Biochemist: How does a nanobody grip a helical surface where greasy side chains lie close to charged and polar ones? It has to cover the former while giving the latter partners to replace water. Our target is an antitoxin Xre/MbcA/ParS-like toxin-binding domain-containing protein from an unclassified Sphingopyxis.

The target sequence is: MMETSSEAQSRVLSEAVARVAALWSIGDDMLGEILGIAGNRAADLRNGTFRLARPDPAFRAGQYLVRLFQELAVLIGDDRSVMAWLQTENMDLGGRPIDLVRTEGGSRELLSYVETRRHRPDSGGAK

The starting nanobody is: EVKLVESGGGLVQPGGSLRLSCAASGFISSNYYMAWYRQTPGKQRDLVADILIDGNTQYGDSVKGRFTISRDNTKNTVYLQMNSLKPEDTAVYYCTAIFWDRSNPFILYKSWGQGTQVTVSS

Predicted starting complex, target first:
């Protein structure tokens, strides 16, 4: 029995979201805020018994989170440096990036900010 | 801008303890990531322990349960309490900190101290 393309996209995104949450030490309640779902649904996402699916807005929120992870890995490098960056007050954003991701609007703003910076020649990284 | 000075190294017998200190000075108002690495001759620096702004800590597998990292933000100082020391802990221990470029917050600078020798020998 074959998995459809839509089912594969849901599985892959959901697994990626769960992995990002683990890497960034995002708990179930915070993940629920990021995705616009209840914390117990975020817990089900982590254990694989719930998957994000179109047309649920949580699917798009998950895409933002995974894209943000990918962009920061390119710009900053290792996960610990990225976590430190997320926790550091950012004057351009008026707060800590980790707090901005708590809403879909904040996640969209943060992703736009990060993507704009990725197209500059001055990429950073820990030495 | 940031200067890191390690202290507390020395010669100790197996099973002994040492406490390393790393004092940060100079310009950096957001020196929130600090870590200890160690290096033996001919090898790359290995993470020993780190501590994030929120107090989250990470330890290398070989030191977990024996070493404890802590920080005193009022003195910009990080500590490494090393208990139950073993000969394989012999290394130069380096403190590091991350700070960000003032103009571009995606440019990270990693500052290193000069290192302090820890020798565990009978």
């Amino acid at each position: 029995m074959m998995e459809t393309s839509s089912e594969a996209q849901s599985r892959v995104l959901s697994e990626a979201v769960a992995r990002v949450a683990a890497l960034w030490s995002i708990g179930d309640d915070m993940l629920g805020e990021i995705l616009g779902i209840a914390g117990n649904r975020a817990a089900d996402l982590r254990n694989g018994t719930f998957r994000l699916a179109r047309p649920d807005p949580a699917f798009r929120a998950g895409q933002y989170l995974v894209r943000l992870f990918q962009e920061l890995a390119v710009l900053i490098g290792d996960d610990r440096s990225v976590m430190a960056w997320l926790q550091t007050e950012n004057m351009d954003l008026g707060g800590r990036p980790i707090d901005l991701v708590r809403t879909e609007g904040g996640s969209r703003e943060l992703l736009s900010y990060v993507e704009t910076r990725r197209h500059r020649p001055d990429s950073g990284g820990a030495k | 801008e940031v200067k890191l000075v390690e202290s507390g190294g020395g010669l100790v017998q197996p099973g002994g303890s040492l406490r390393l200190s790393c004092a940060a000075s100079g310009f950096i108002s957001s020196n929130y990531y600090m870590a200890w690495y160690r290096q033996t001759p001919g090898k790359q620096r290995d993470l020993v322990a780190d501590i994030l702004i929120d107090g989250n800590t990470q330890y290398g597998d070989s030191v977990k349960g024996r070493f404890t990292i802590s920080r005193d933000n009022t003195k910009n100082t990080v500590y490494l309490q090393m208990n139950s020391l073993k000969p394989e802990d012999t290394a130069v221990y380096y403190c590091t900190a991350i700070f960000w470029d003032r103009s571009n917050p995606f440019i990270l600078y990693k500052s290193w101290g000069q290192g302090t020798q820890v020798t565990v020998s009978s």

Structural biologist: The structures and binding changes we discuss are computed predictions, not observations. Numbering runs sequentially along each chain, without an antibody scheme. Every mutation is in the nanobody, and each mutant is compared with the parent sequence, the best design up to that point.

Biochemist: What happens with Leu52→Ile in CDR2, together with Ile107→Leu in CDR3?

Structural biologist: The pair is expected to hurt badly. Leu52 rests against target Arg80, Met83, Ala84 and Gln87, while Ile107 only grazes target Gly124. The mutant cannot be placed reliably on the target. Branching nearer the backbone may spoil the fit at 52, but the two mutations' effects can't be separated.

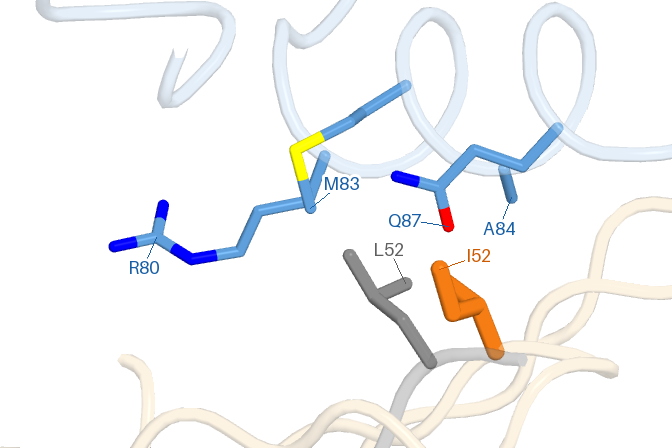
Leu52→Ile is shown with the old side chain gray, the new one orange, and target Arg80, Met83, Ala84 and Gln87 blue. Here and below, any dashes link polar atoms that lie close in one sampled model; the description keeps to bonds found in a majority of the models.

Biochemist: And Leu52→Glu on its own?

Structural biologist: That is also expected to hurt greatly, and no dependable complex emerges. Target Arg80 might seem to invite an acid, but leucine also covers target Met83 and Ala84, where burying a charge is probably costly.

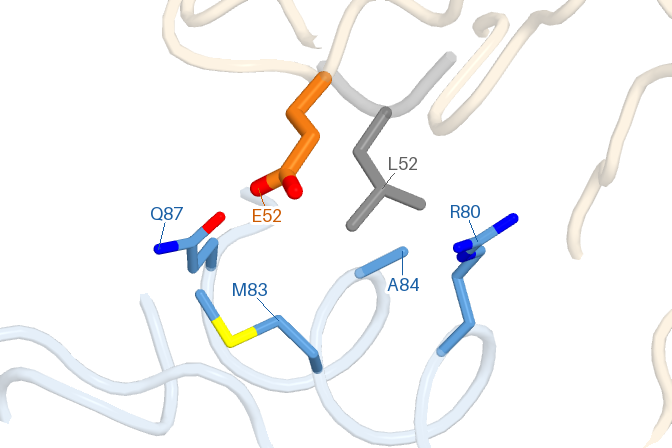
Leu52→Glu is shown beside target Arg80, Met83, Ala84 and Gln87.

Biochemist: What about Gln58→Arg, further along CDR2?

Structural biologist: It is expected to make little difference, so glutamine stays. Both side chains lie against target Arg80. Arginine brings like charges together, perhaps offset by a new contact between nanobody Tyr109 and target Lys127.

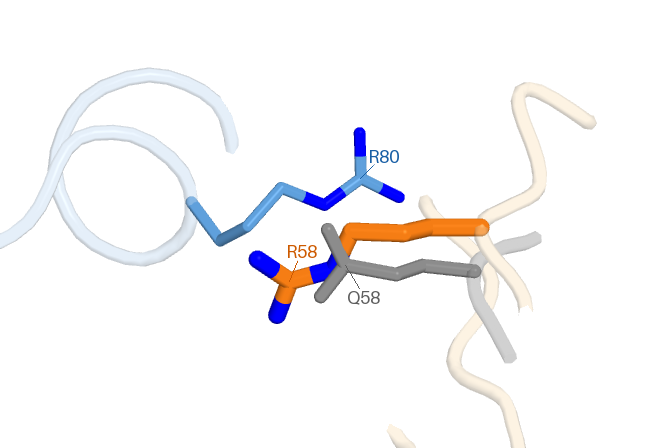
Gln58→Arg is shown next to target Arg80.

Biochemist: How does Leu52→Arg fare?

Structural biologist: We expect it to hurt severely. Leucine's packing on the target helix gives way to an uncertain placement of the whole nanobody. A long, positive side chain plausibly suits neither the nonpolar patch nor target Arg80 beside it.

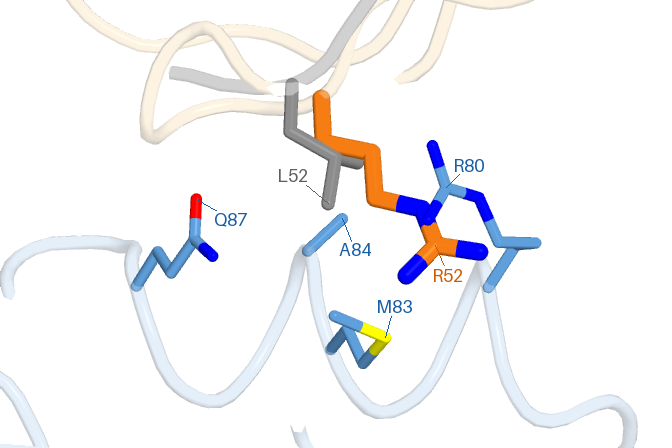
Leu52→Arg is overlaid on the parent's pose, with target Arg80, Met83, Ala84 and Gln87.

Biochemist: Suppose CDR3 takes both Asn104→Lys and Phe106→Ala.

Structural biologist: Together they are expected to hurt a great deal. Asn104 hardly reaches target Asp122, but Phe106 nestles among target Leu75, Ile76, Trp85, Tyr113, Val114 and Arg117. The mutant has no trustworthy docked structure. I suspect alanine's methyl leaves that largely hydrophobic pocket empty, though the lysine could contribute.

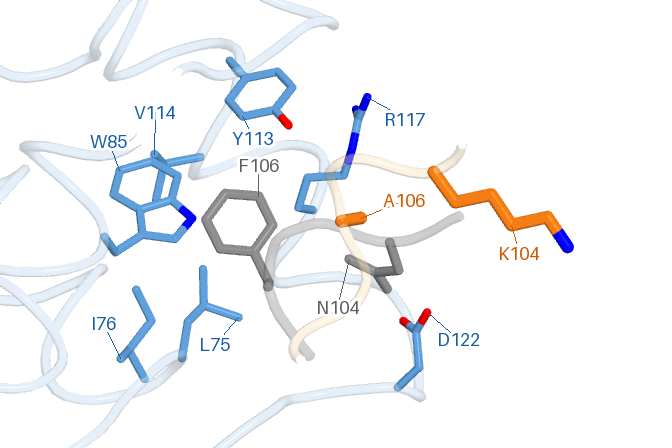
Phe106→Ala and Asn104→Lys are overlaid on the parent's pose, with target Leu75, Ile76, Trp85, Tyr113, Val114, Arg117 and Asp122.

Biochemist: What does Ile53→Pro do in CDR2?

Structural biologist: It is expected to help, and it joins the parent sequence. Isoleucine touches target Gln87; proline keeps that contact and adds target Ala84. Its ring also restricts the backbone, which may steady the loop against the helix.

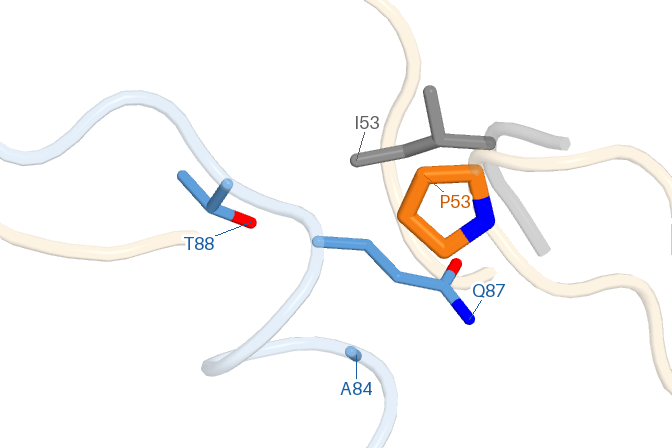
Ile53→Pro is shown with target Ala84, Gln87 and Thr88.

Biochemist: With that proline in place, what about Leu52→Gln?

Structural biologist: Predicted binding is about the same, so leucine remains. Glutamine preserves the packing against target Arg80 and Met83 and hydrogen-bonds to the backbone of target Arg80 and Ala84. Those bonds may repay the cost of burying an uncharged amide of roughly leucine's size.

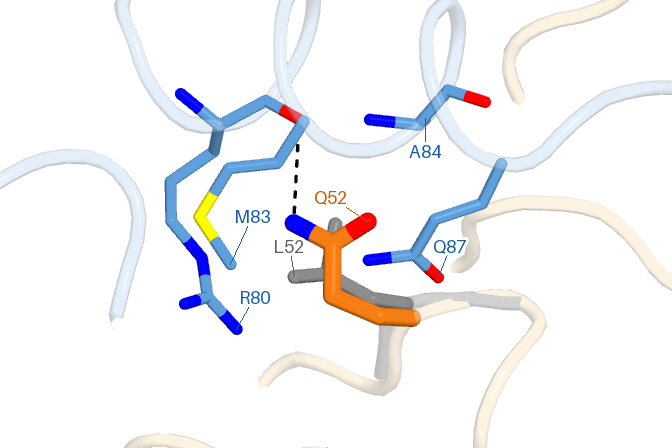
Leu52→Gln is shown against target Arg80, Met83, Ala84 and Gln87.

Biochemist: And removing a hydroxyl in CDR1, with Tyr33→Phe?

Structural biologist: That is expected to hurt. In this parent, tyrosine only brushes target Arg80 and Ala84, whereas phenylalanine settles onto Ala84. Nanobody Asn31 gains contact with target Thr88, while nanobody Pro105 loses target Asn90. These trades don't clearly explain the decline.

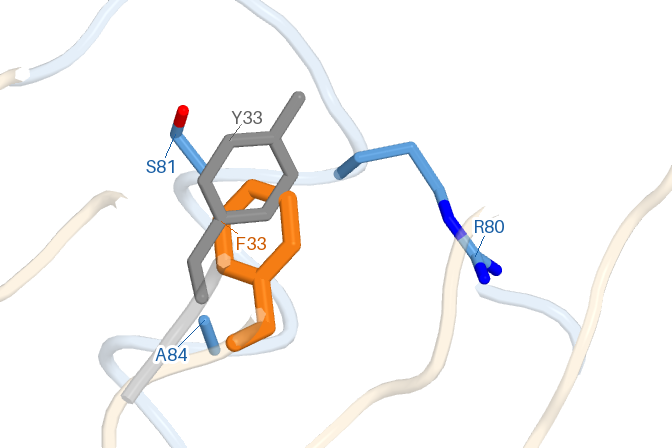
Tyr33→Phe is shown near target Arg80, Ser81 and Ala84.

Biochemist: How about lengthening an acid in CDR2, with Asp50→Glu?

Structural biologist: It is expected to hurt sharply. Aspartate forms a salt bridge with target Arg80, and so does glutamate. However, nanobody Leu52 loses its packing on target Arg80 and Ala84, and nanobody Gln58 also parts from that arginine. The extra methylene seems to disturb the surrounding fit, and a new salt bridge from nanobody Lys110 to target Asp78 doesn't compensate.

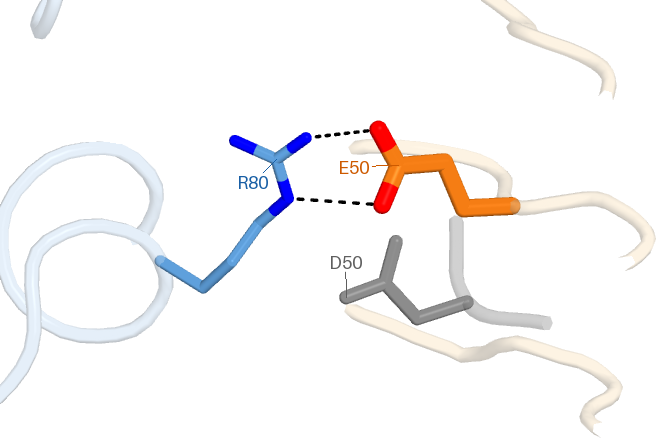
Asp50→Glu is shown with target Arg80.

Biochemist: What comes of Arg102→Tyr in CDR3?

Structural biologist: No real change is expected, and it isn't kept. Arginine just skims target Met91. Tyrosine lies along target Glu89, Asn90 and Met91, with a hydrogen bond between its backbone and Met91's. Added contact alone evidently needn't improve predicted binding.

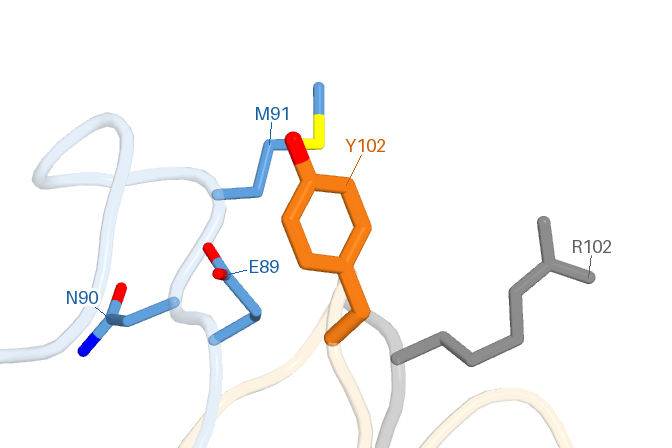
Arg102→Tyr is shown alongside target Glu89, Asn90 and Met91.

Biochemist: And Asp50→Gly?

Structural biologist: Expect it to hurt heavily. Glycine has no carboxylate to pair with target Arg80, and the modelled complex becomes unreliable. Taken with the glutamate mutant, this suggests the position needs both the negative charge and aspartate's short reach.

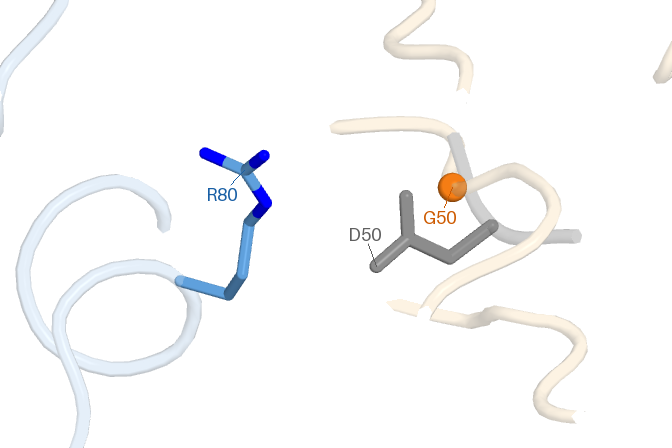
Asp50→Gly is shown beside target Arg80.

Biochemist: What if Leu52→His is combined with Asn104→Ser?

Structural biologist: The combination is expected to hurt badly. In the parent, Leu52 covers target Arg80, Met83 and Ala84, while Asn104 scarcely meets target Arg117. The mutant finds no convincing orientation. A rigid, polar ring may fit poorly where flexible glutamine is tolerated, but I can't rule out the serine.

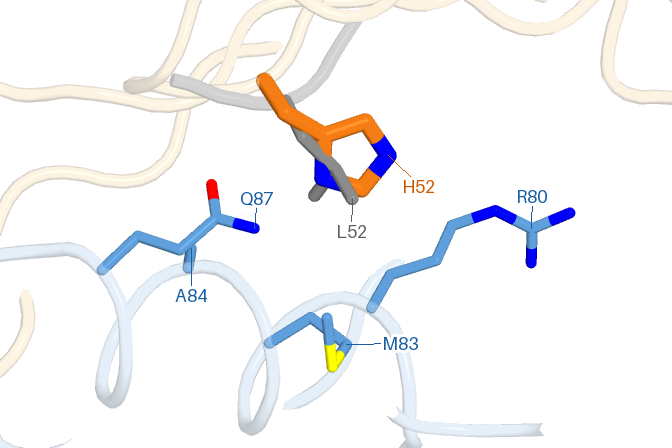
Leu52→His is shown with target Arg80, Met83, Ala84 and Gln87.

Biochemist: How does Pro105→Ile in CDR3 compare?

Structural biologist: It is expected to hurt greatly. Proline lies against target Asn90 and Asp92, and its backbone hydrogen-bonds to target Trp85. Isoleucine retains only the Asn90 contact, although nanobody Leu108 now reaches target Ile76. Proline probably shapes the turn that presents the backbone for that bond.

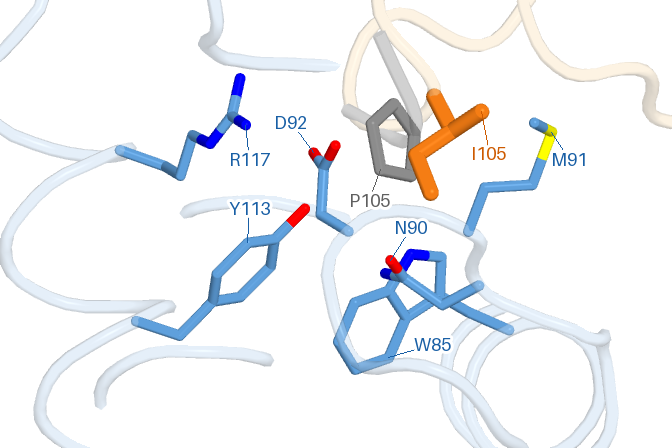
Pro105→Ile is shown among target Trp85, Asn90, Met91, Asp92, Tyr113 and Arg117.

Biochemist: What about Trp100→Phe in the same loop?

Structural biologist: This one is expected to help, and it is carried forward with Pro53. Tryptophan contacts target Trp85 and Thr88 in the parent; phenylalanine holds both and adds target Ala84. The smaller ring may sit more snugly on the helix.

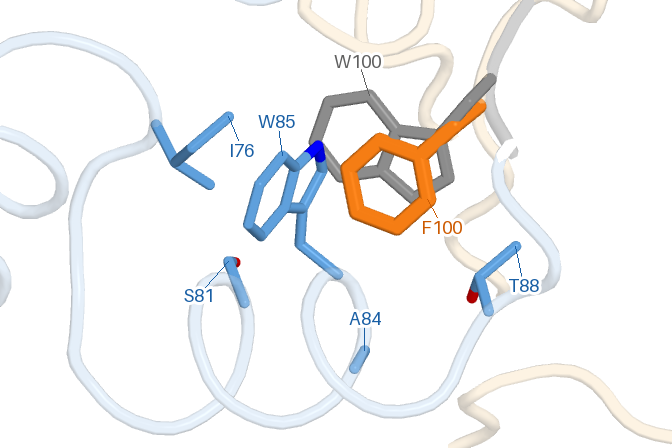
Trp100→Phe is shown with target Ile76, Ser81, Ala84, Trp85 and Thr88.

Biochemist: Back in CDR1, what does Tyr33→Met do?

Structural biologist: It is expected to be about neutral, so the parent sequence stands. Methionine keeps tyrosine's contact with target Arg80 and adds target Ala84. Nanobody Asn56 gains a backbone hydrogen bond with that arginine, but nanobody Pro53 slips off Ala84, so the changes may cancel.

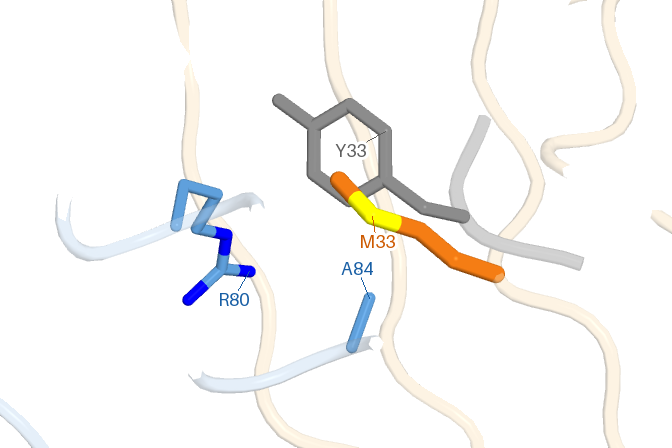
Tyr33→Met is shown near target Arg80 and Ala84.

Biochemist: And Phe100→Pro?

Structural biologist: That is expected to hurt severely. Proline keeps target Thr88 but gives up target Ala84 and Trp85. Nanobody Pro53 also loses Ala84, and nanobody Asn104 loses a hydrogen bond to target Arg117. Proline likely lacks the reach of either aromatic ring and may bend the loop as well.

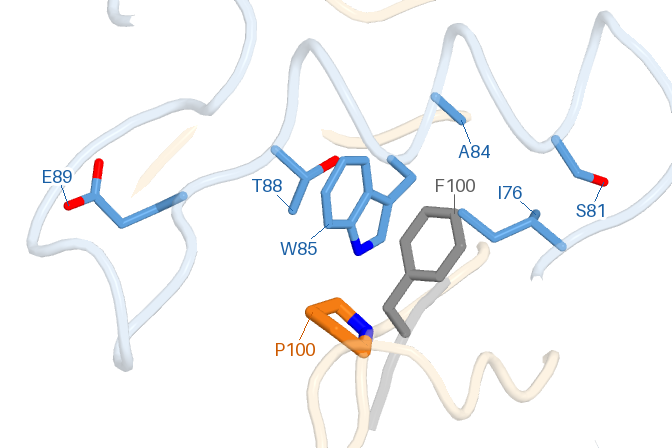
Phe100→Pro is shown with target Ile76, Ser81, Ala84, Trp85, Thr88 and Glu89.

Biochemist: What happens when Tyr33→Met comes with Ile107→Arg?

Structural biologist: Together they are expected to help, and both enter the parent sequence. Position 33 shifts from target Arg80 to Ala84. Ile107 touches target Lys127 in the parent, whereas arginine has no lasting partner. Nanobody Tyr32 and Phe106 gain target Thr88 and Leu72 respectively, and nanobody Asn56 adds a backbone hydrogen bond with target Arg80. Meanwhile, nanobody Pro53 loses target Ala84 and Pro105 loses target Asn90. Since methionine alone is neutral, the arginine presumably matters, by itself or in combination, perhaps by favoring solvent and letting CDR3 settle differently.

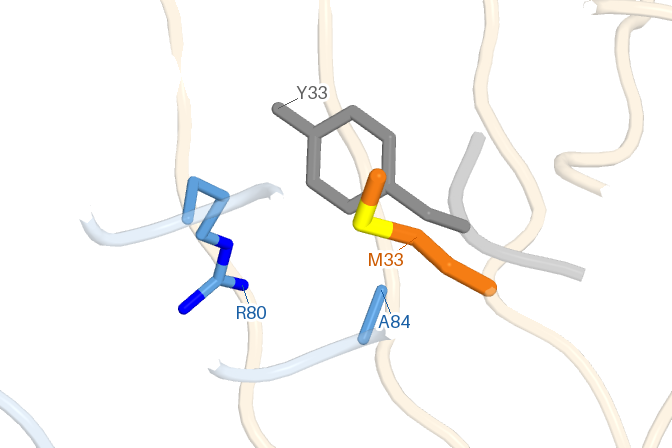
Tyr33→Met is shown beside target Arg80 and Ala84.

Biochemist: What about Asn56→Lys in CDR2?

Structural biologist: It is expected to hurt. Asparagine hydrogen-bonds to target Ser25 and Arg80, while lysine merely leans on Ser25. Nanobody Met33 picks up target Arg80, but nanobody Tyr32 loses target Thr88. Lysine's charged amine cannot accept hydrogen bonds as an amide can, which probably makes it a poor neighbor for arginine.

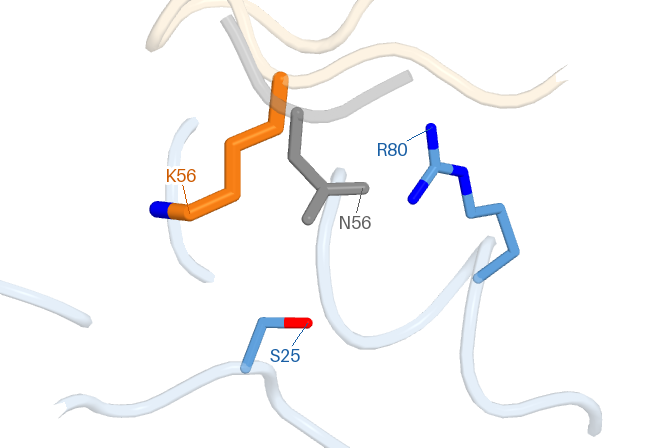
Asn56→Lys is shown with target Ser25 and Arg80.

Biochemist: Which design comes out best overall?

Structural biologist: The one carrying Tyr33→Met, Ile53→Pro, Trp100→Phe and Ile107→Arg. It is predicted to bind far better than the start, with a confidently modelled interface.

Its sequence is: EVKLVESGGGLVQPGGSLRLSCAASGFISSNYMMAWYRQTPGKQRDLVADILPDGNTQYGDSVKGRFTISRDNTKNTVYLQMNSLKPEDTAVYYCTAIFFDRSNPFRLYKSWGQGTQVTVSS

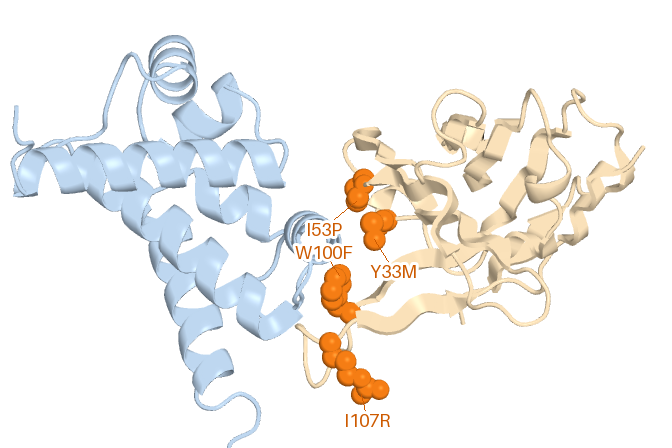
The whole final complex is shown with the target pale blue, the nanobody pale orange, and side chains that differ from the start as orange spheres.

Biochemist: So what does this target want from a binder?

Structural biologist: The predictions favor precise polar contacts next to well-fitted hydrophobic ones. In CDR2, that means a short acid at 50 and an amide at 56 for target Arg80, with Asp54 hydrogen-bonding to target Gln87. Against the same helix, they favor leucine or uncharged glutamine at 52, and proline at 53. In CDR3, they favor an aromatic ring at 100, preferably phenylalanine, proline at 105 for the backbone bond to target Trp85, and Phe106 in the hydrophobic pocket. Nanobody Met33 and Arg107 are favored as a pair.

They argue against charge at nanobody position 52, lengthening or removing the acid at 50, phenylalanine at 33, lysine at 56, proline at 100 and isoleucine at 105. Isoleucine or histidine at 52 and alanine at 106 also look worth avoiding, though that evidence comes only from double mutants.